Mutating a minibinder against a polymer-forming cytoskeletal protein

Our target is a polymer-forming cytoskeletal family protein from Planctomycetia, possibly just one domain of it: MNQILASSLIFFGMMAGGVSAAADITIRKSGALAWTVDEKGAIRERGKKVGSIDSNGKVRKNGALIGEIESGGTIRRSGSKIGSVESGGKVRKQGRLIGEVNSGGTIRQSGRSWGSSSNCCDDQGRRKVVAVIVFFGGFFN

We start from this 68-residue minibinder: SPPITLAEFEANVLSEPDDDAPSVGSFRAQLEDLLAQGVTEDELRRVARRMRGRARRNFERALERALA

A model of the two together, with the target as the first chain:
């Protein structure tokens, strides 16, 4: 009598693990972890919450609205355009190309490596990275 | 800026309100850096024992993933 045990190597692992929480965006400056951005938009610097970016691109520092990054890439401080990030990651300050966040998360400023990011970098993720480095990282200085 | 020290990290995480606890992903990024700097698992578990609530749960999950 042969019992055929159908050994079901079922792809349960794939199906059971099909939904993952989005990973936090991380941003390194000169090799050191500098910021994280969580799913709720909380911005932490060295483990301490310093601000937020909401789903509409409003940027807050210590609870105060300080700026915005629009879905079209326009960067505003107190309502005034200060720059932009293009689809594809080029970053302009007052229209001058000054940097880039590429699809691999590399951050360049004035042709030099400035830092890197992880768990980004579709266009929305790049906009979040640019907002952090501009409003908290001095990228336009 | 220099990398965060364990003491600075501990002070920052213990000062956070429980209802605004860092996520697992935020803790994991920090813990990976601290481990790379030579901070030991025992030192990090000592920090965890001082934590409570959601912050402690998220920290311990992040530590498990960072050590995996």
């Amino acid at each position: 009598m042969n019992q055929i045990l159908a050994s079901s190597l079922i792809f349960f692992g794939m199906m059971a693990g099909g939904v993952s929480a989005a990973a936090d965006i991380t941003i390194r400056k000169s090799g050191a972890l500098a910021w994280t951005v969580d799913e709720k938009g909380a911005i932490r610097e060295r483990g301490k919450k310093v601000g937020s970016i909401d789903s509409n691109g409003k940027v807050r520092k210590n609870g105060a609205l300080i700026g915005e990054i629009e879905s079209g890439g326009t960067i505003r401080r107190s309502g005034s355009k200060i720059g932009s990030v293009e689809s594809g990651g080029k970053v302009r300050k007052q229209g001058r190309l000054i940097g880039e966040v590429n699809s691999g998360g590399t951050i360049r400023q004035s042709g030099r490596s400035w830092g890197s990011s992880s768990n980004c970098c579709d266009d929305q993720g790049r906009r979040k990275v640019v907002a952090v480095i501009v409003f908290f990282g001095g990228f336009f200085n | 800026s220099p990398p965060i020290t364990l003491a600075e990290f501990e002070a920052n995480v213990l000062s956070e309100p429980d209802d605004d606890a860092p996520s697992v992903g935020s803790f994991r990024a920090q813990l990976e850096d601290l481990l790379a700097q030579g901070v030991t698992e025992d030192e990090l578990r000592r920090v965890a024992r001082r934590m409570r609530g959601r912050a402690r749960r998220n920290f311990e999950r992040a530590l498990e993933r960072a050590l995996a």

The site we will look at lies on the target's strands and loops between Ala21 and Lys49, a stretch that mixes basic, acidic, polar and hydrophobic side chains. Every structure and binding effect here comes from computation, and none from measurement. Each mutant is made from the running best and compared with it, and the starting design holds that place first.

Mutant 1. We begin with Ile4Tyr, in a loop near the binder's N-terminus. The starting design has no reliable placement on the target, so we cannot say what Ile4 touches. Our model suggests that the mutation hinders recognition of the target. The mutant's placement is uncertain too, leaving no contacts to explain why.

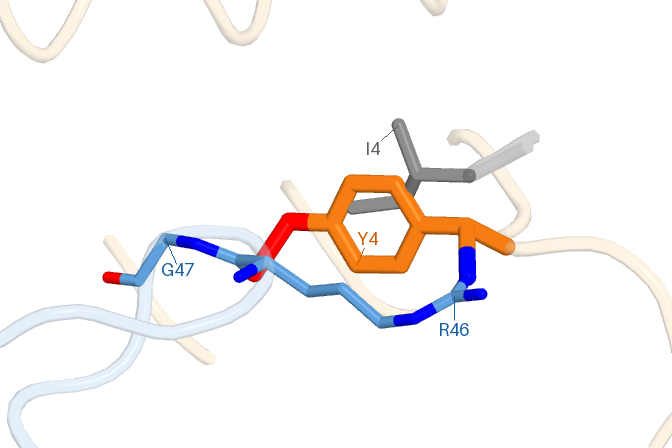
Ile4Tyr near target Arg46 and Gly47, with the old side chain gray, the new one orange and the target's residues blue. In every panel, a dashed line is a polar contact in that particular model; the text follows the consensus of the predictions, so the two can differ.

Mutant 2. Asp20Glu lengthens an acidic side chain in a binder loop, where the aspartate has no known partners. Against the target, this variant is predicted to perform on par with the running best. The charge is unchanged and the binder still has no settled position, so we keep Asp20.

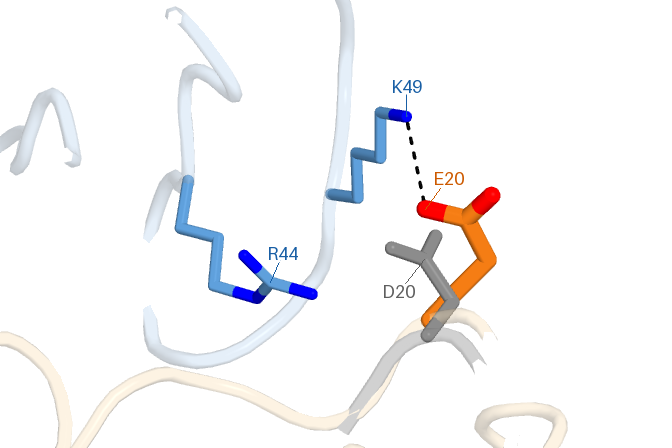
Asp20Glu with target Arg44 and Lys49.

Mutant 3. Asn12Asp puts a negative charge on the binder's first helix, in place of an amide whose contacts we cannot assign. As far as binding goes, it is predicted to be detrimental. Aspartate lacks the amide's ability to donate hydrogen bonds, but without a trustworthy complex that explanation is a guess.

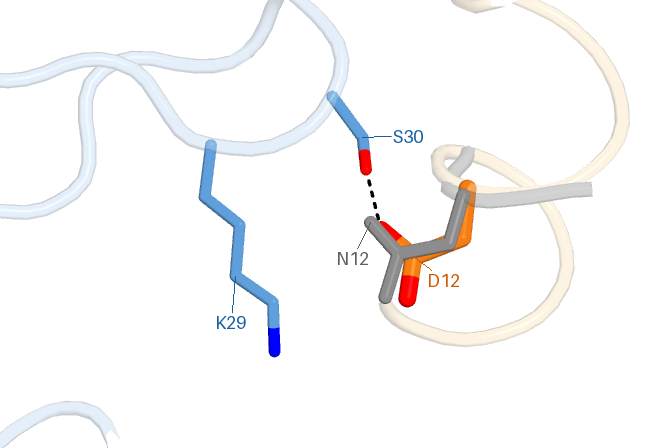
Asn12Asp with target Lys29 and Ser30, the old binder laid onto the new pose.

Mutant 4. Asp33Asn makes the reverse exchange on the second helix, again at a residue with no established contacts. The model suggests that it hinders recognition. The lost charge may matter, although the docking remains too uncertain to tell.

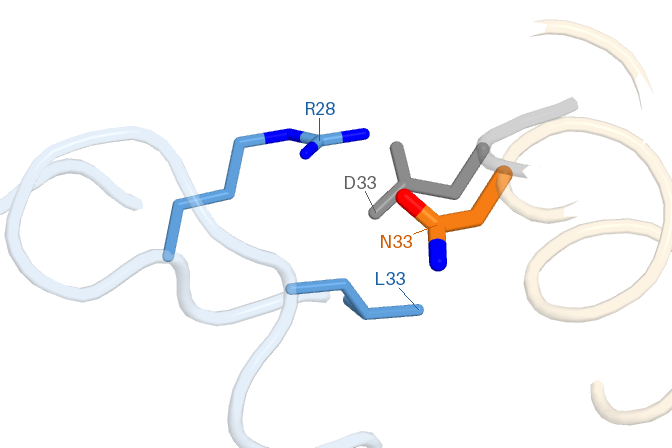
Asp33Asn with target Arg28 and Leu33.

Mutant 5. Glu8Leu replaces an acid on the first helix, its partners unknown, with a hydrophobic side chain. This variant is predicted to perform worse than the running best. Leucine cannot form a salt bridge, but we have no dependable structure in which to see whether that is the cause.

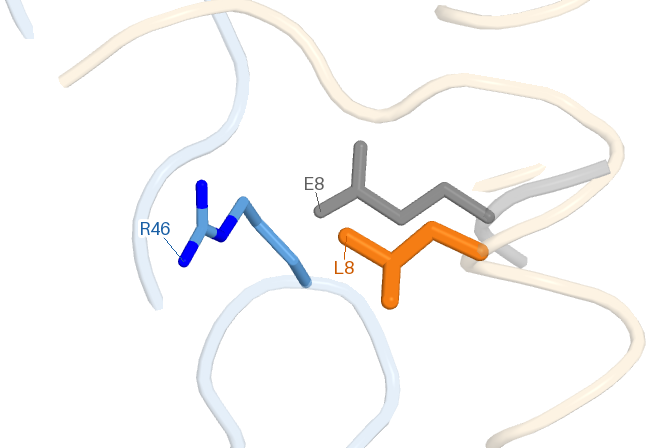
Glu8Leu with target Arg46.

Mutant 6. Ala29Ser adds a hydroxyl on the second helix, where we cannot place the alanine against any target residue. For binding, the computed effect is detrimental. The complex stays unresolved; serine's weaker preference for helices is one possible reason.

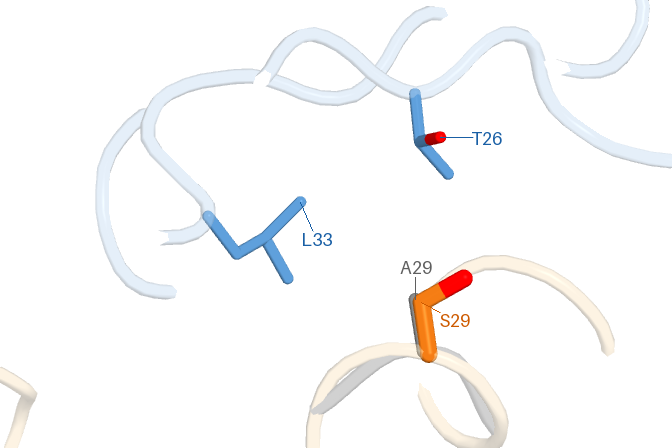
Ala29Ser with target Thr26 and Leu33, the old binder laid onto the new pose.

Mutant 7. Ser23Asn enlarges a polar residue in the loop before the second helix, with the serine's contacts undetermined. Our model suggests that this hinders recognition. Neither version docks convincingly, so the cause is unclear.

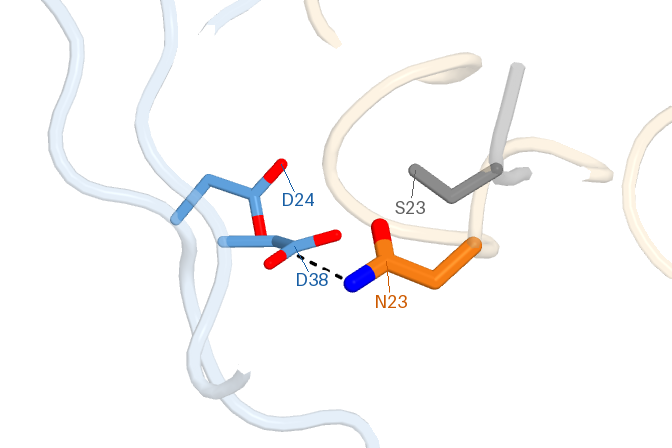
Ser23Asn with target Asp24 and Asp38.

Mutant 8. Pro2Trp puts a large aromatic ring in the binder's N-terminal loop, replacing a proline with no assignable contacts. The variant is expected to bind less well than the running best. It offers no credible interface to interpret, and we stay with the starting design.

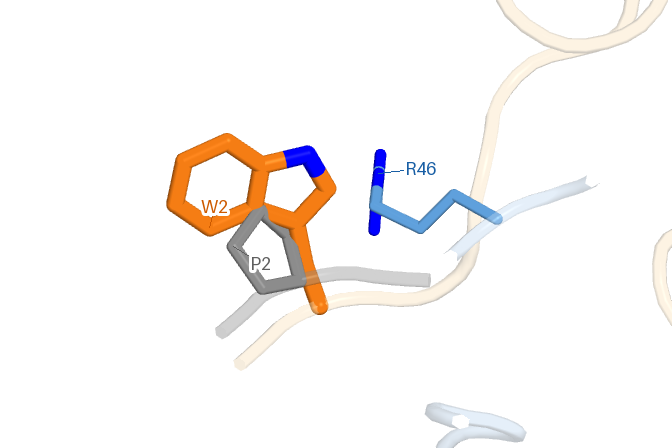
Pro2Trp with target Arg46, the old binder laid onto the new pose.

Mutant 9. Pro22Ala removes a ring from the loop before the second helix, where the proline has no known partners. For predicted binding, the mutation is highly beneficial. The binder now takes a well-defined position, with Ala22 resting against target Arg44. Proline restricts the backbone, so alanine plausibly lets this loop adopt a shape that fits the target. This becomes the running best.

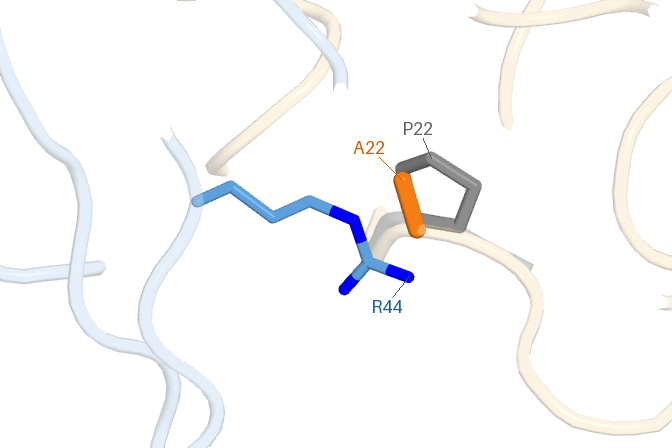
Pro22Ala with target Arg44.

Mutant 10. Pro2Arg changes a loop residue whose backbone hydrogen-bonds to target Arg46. Our model suggests that it hinders recognition. The backbone bond survives, so the contacts do not explain the loss. Since tryptophan also fared worse here, proline's rigidity may be useful at this end of the chain.

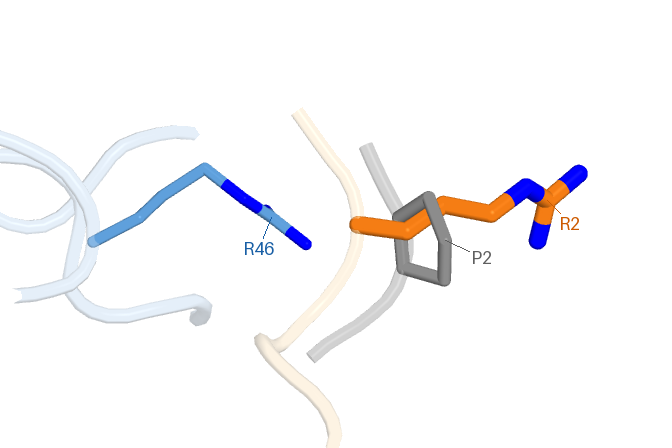
Pro2Arg with target Arg46.

Mutant 11. Glu8Arg reverses the charge of a first-helix residue that forms a salt bridge with target Arg46. The variant is predicted to perform far worse than the running best. We no longer get a reliable complex at all. An attraction has presumably become a repulsion, and the earlier setback with leucine also fits a need for the acid.

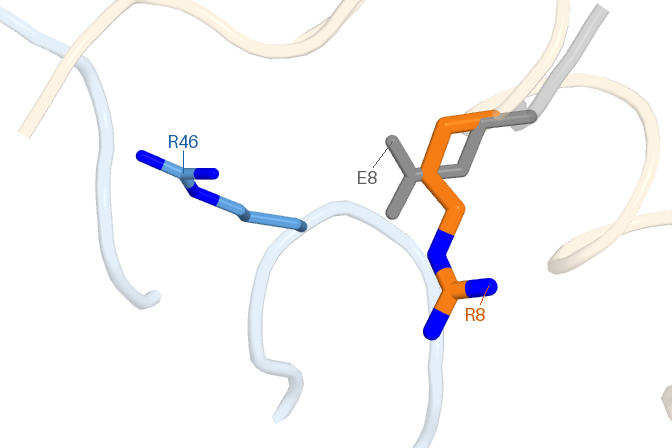
Glu8Arg with target Arg46.

Mutant 12. Ile4Val trims a methyl group from a loop residue lying against target Arg46. As far as binding goes, it is predicted to be beneficial. Valine keeps that contact, and binder Glu8 now packs against Arg46 as well as pairing with its charge. A smaller neighbour may let the arginine settle more snugly, which would agree with the poorer showing of bulky tyrosine. We carry Val4 forward.

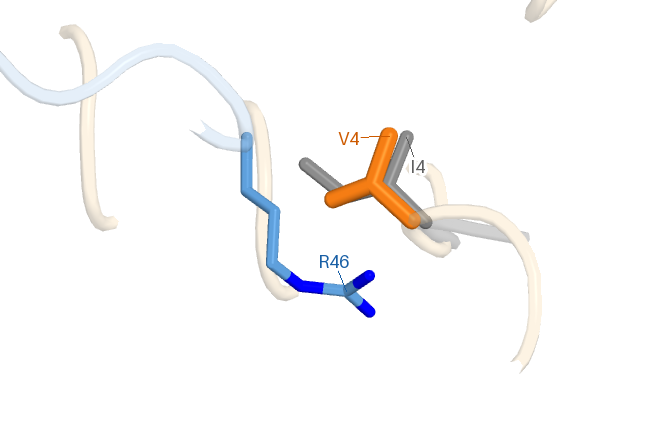
Ile4Val with target Arg46.

Mutant 13. Ser26Glu alters a second-helix residue that hydrogen-bonds to target Thr36 and makes a backbone hydrogen bond with target Asp24. The model suggests that it severely hinders recognition. The binder docks differently, with Glu26 against target Ile66. The original spot is probably too tight for glutamate, and a negative charge near Asp24 may add to the trouble.

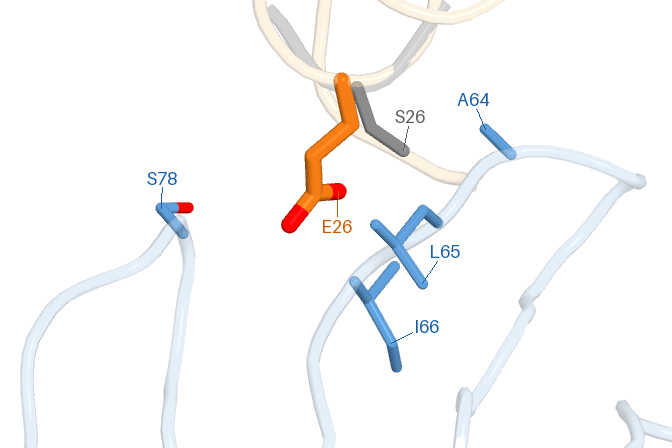
Ser26Glu with target Ala64, Leu65, Ile66 and Ser78, the old binder laid onto the new pose.

Mutant 14. Gln30Trp sits one turn further along that helix. The glutamine touches target Leu33 and Arg46 and hydrogen-bonds to the backbone of target Gly47. This variant is predicted to outperform the running best. Tryptophan gives up the Gly47 bond but spreads over target Leu33, Ala34, Trp35, Thr36, Glu45 and Arg46, and hydrogen-bonds to Thr36. Its broad ring seems well suited to covering this strand surface while still offering a polar NH. Binder Arg54 also no longer sits close to the like charge of target Lys40, which may help. Trp30 joins the running best.

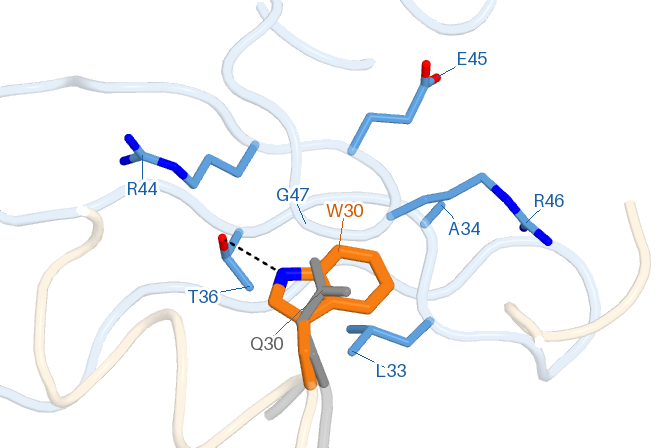
Gln30Trp with target Leu33, Ala34, Thr36, Arg44, Glu45, Arg46 and Gly47.

Mutant 15. Glu16Gln neutralizes a loop residue that forms a salt bridge with target Arg44, leans on target Lys48 and hydrogen-bonds to the backbone of target Lys49. The computed effect on binding is strongly detrimental. Glutamine retains both lysine contacts and loses only the salt bridge. With the shape nearly unchanged, we can infer that the charge is what counts in this basic patch.

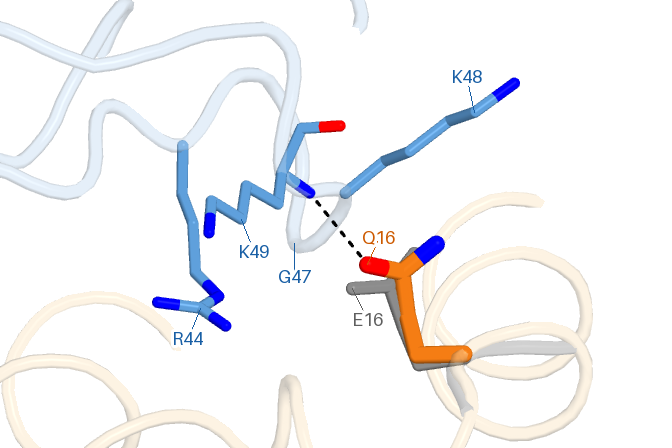
Glu16Gln with target Arg44, Gly47, Lys48 and Lys49.

Mutant 16. Ser26His puts a ring where the second-helix serine hydrogen-bonds to target Asp24 and Thr36. Our model suggests that it greatly hinders recognition. Histidine keeps both bonds and reaches target Arg44 and Gly47, and binder Asn12 also gains contact with Gly47. But binder Trp30 loses its packing on target Trp35 and its bond to Thr36, while binder Asp20 stops packing against target Lys49. As with glutamate, extra bulk is the likely problem, here apparently displacing useful contacts nearby.

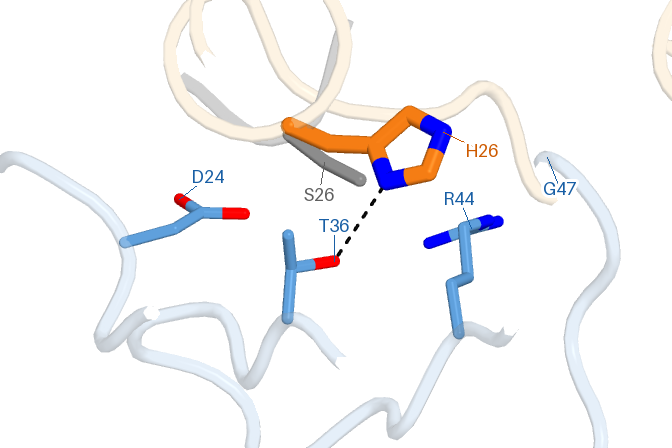
Ser26His with target Asp24, Thr36, Arg44 and Gly47.

Mutant 17. Asp20Thr changes a loop residue that has a backbone hydrogen bond with target Arg44 and both packs and forms a salt bridge with target Lys49. The variant is predicted to perform on par with the running best. Only the backbone bond remains, so the Lys49 pairing appears to be worth little, in contrast to the salt bridge made by binder Glu16. Asp20 stays.

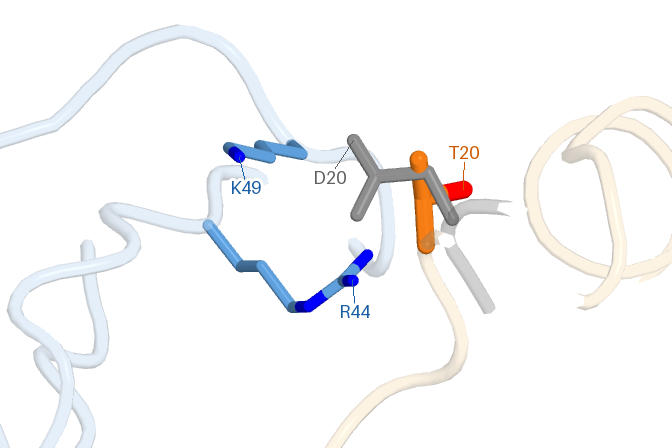
Asp20Thr with target Arg44 and Lys49.

Mutant 18. Asp33Glu lengthens a second-helix acid that forms a salt bridge with target Arg28 and touches target Leu33. As far as binding goes, it is predicted to be beneficial. Glutamate preserves both contacts and adds a hydrogen bond to the backbone of Leu33. The extra methylene probably supplies the reach while keeping the charge that asparagine lacked. This is our new running best.

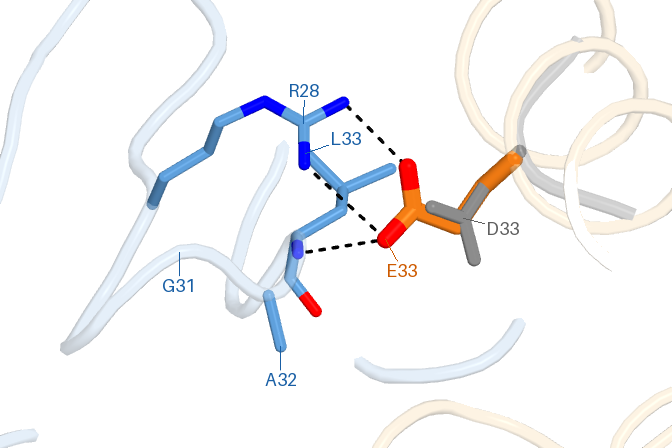
Asp33Glu with target Arg28, Gly31, Ala32 and Leu33.

Mutant 19. We return to Ser26His, now with Glu33 in the binder and the serine still bonded to target Asp24 and Thr36. The model suggests that it sharply hinders recognition. Histidine again keeps those bonds and meets target Arg44 and Gly47, and binder Asp20 gains a salt bridge with Arg44. However, binder Val13 leaves Gly47, and binder Trp30 again loses its packing on target Trp35 and its bond to Thr36. That recurring loss supports the idea that bulk at position 26 unseats the tryptophan.

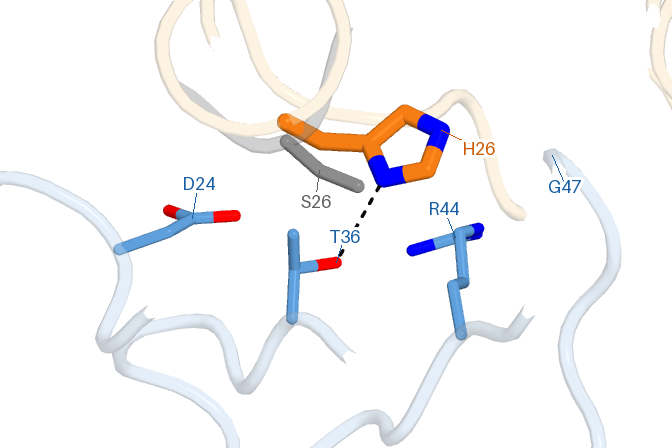
Ser26His in the Glu33 binder, with target Asp24, Thr36, Arg44 and Gly47.

The best design overall is mutant 18, which carries Ile4Val, Pro22Ala, Gln30Trp and Asp33Glu. It is predicted to bind far better than the start, through a confidently modelled interface. Here is its sequence: SPPVTLAEFEANVLSEPDDDAASVGSFRAWLEELLAQGVTEDELRRVARRMRGRARRNFERALERALA

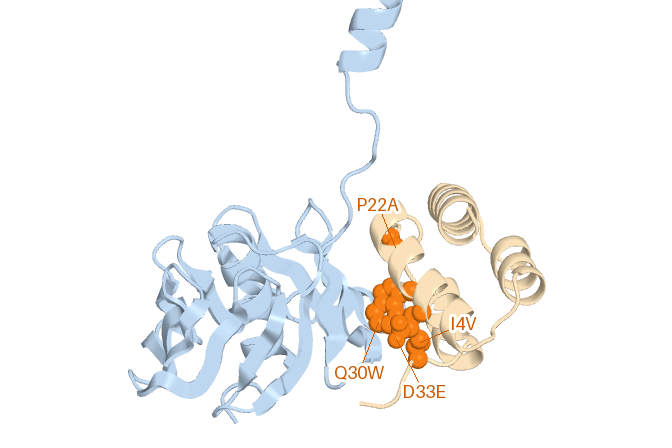
The whole final complex, with the target pale blue, the binder pale orange and the side chains that differ from the start as orange spheres.

So what does this target want from a binder? The predictions favor acids facing its arginines: glutamate at binder position 8 for Arg46, at 16 for Arg44 and at 33 for Arg28. They favor tryptophan at 30, covering the target strand from Leu33 to Thr36, with a small serine at 26 beside it. They also favor alanine at 22 against Arg44, the change that first gives a defined complex, and proline at 2 and a compact valine at 4 next to Arg46. In the final model, binder Phe9, Asn12 and Val13 gather around target Gly47 and binder Ser23 bonds to target Asp24, though the mutants say little about what these contacts contribute. Binder position 20 tolerates both replacements tried.

The predictions argue against proline at binder position 22, larger side chains at 26, large residues at 2 and 4, and removing or reversing the charge at 8 or 16. A new contact is not necessarily a gain in predicted binding, especially if making it disturbs the tryptophan at 30.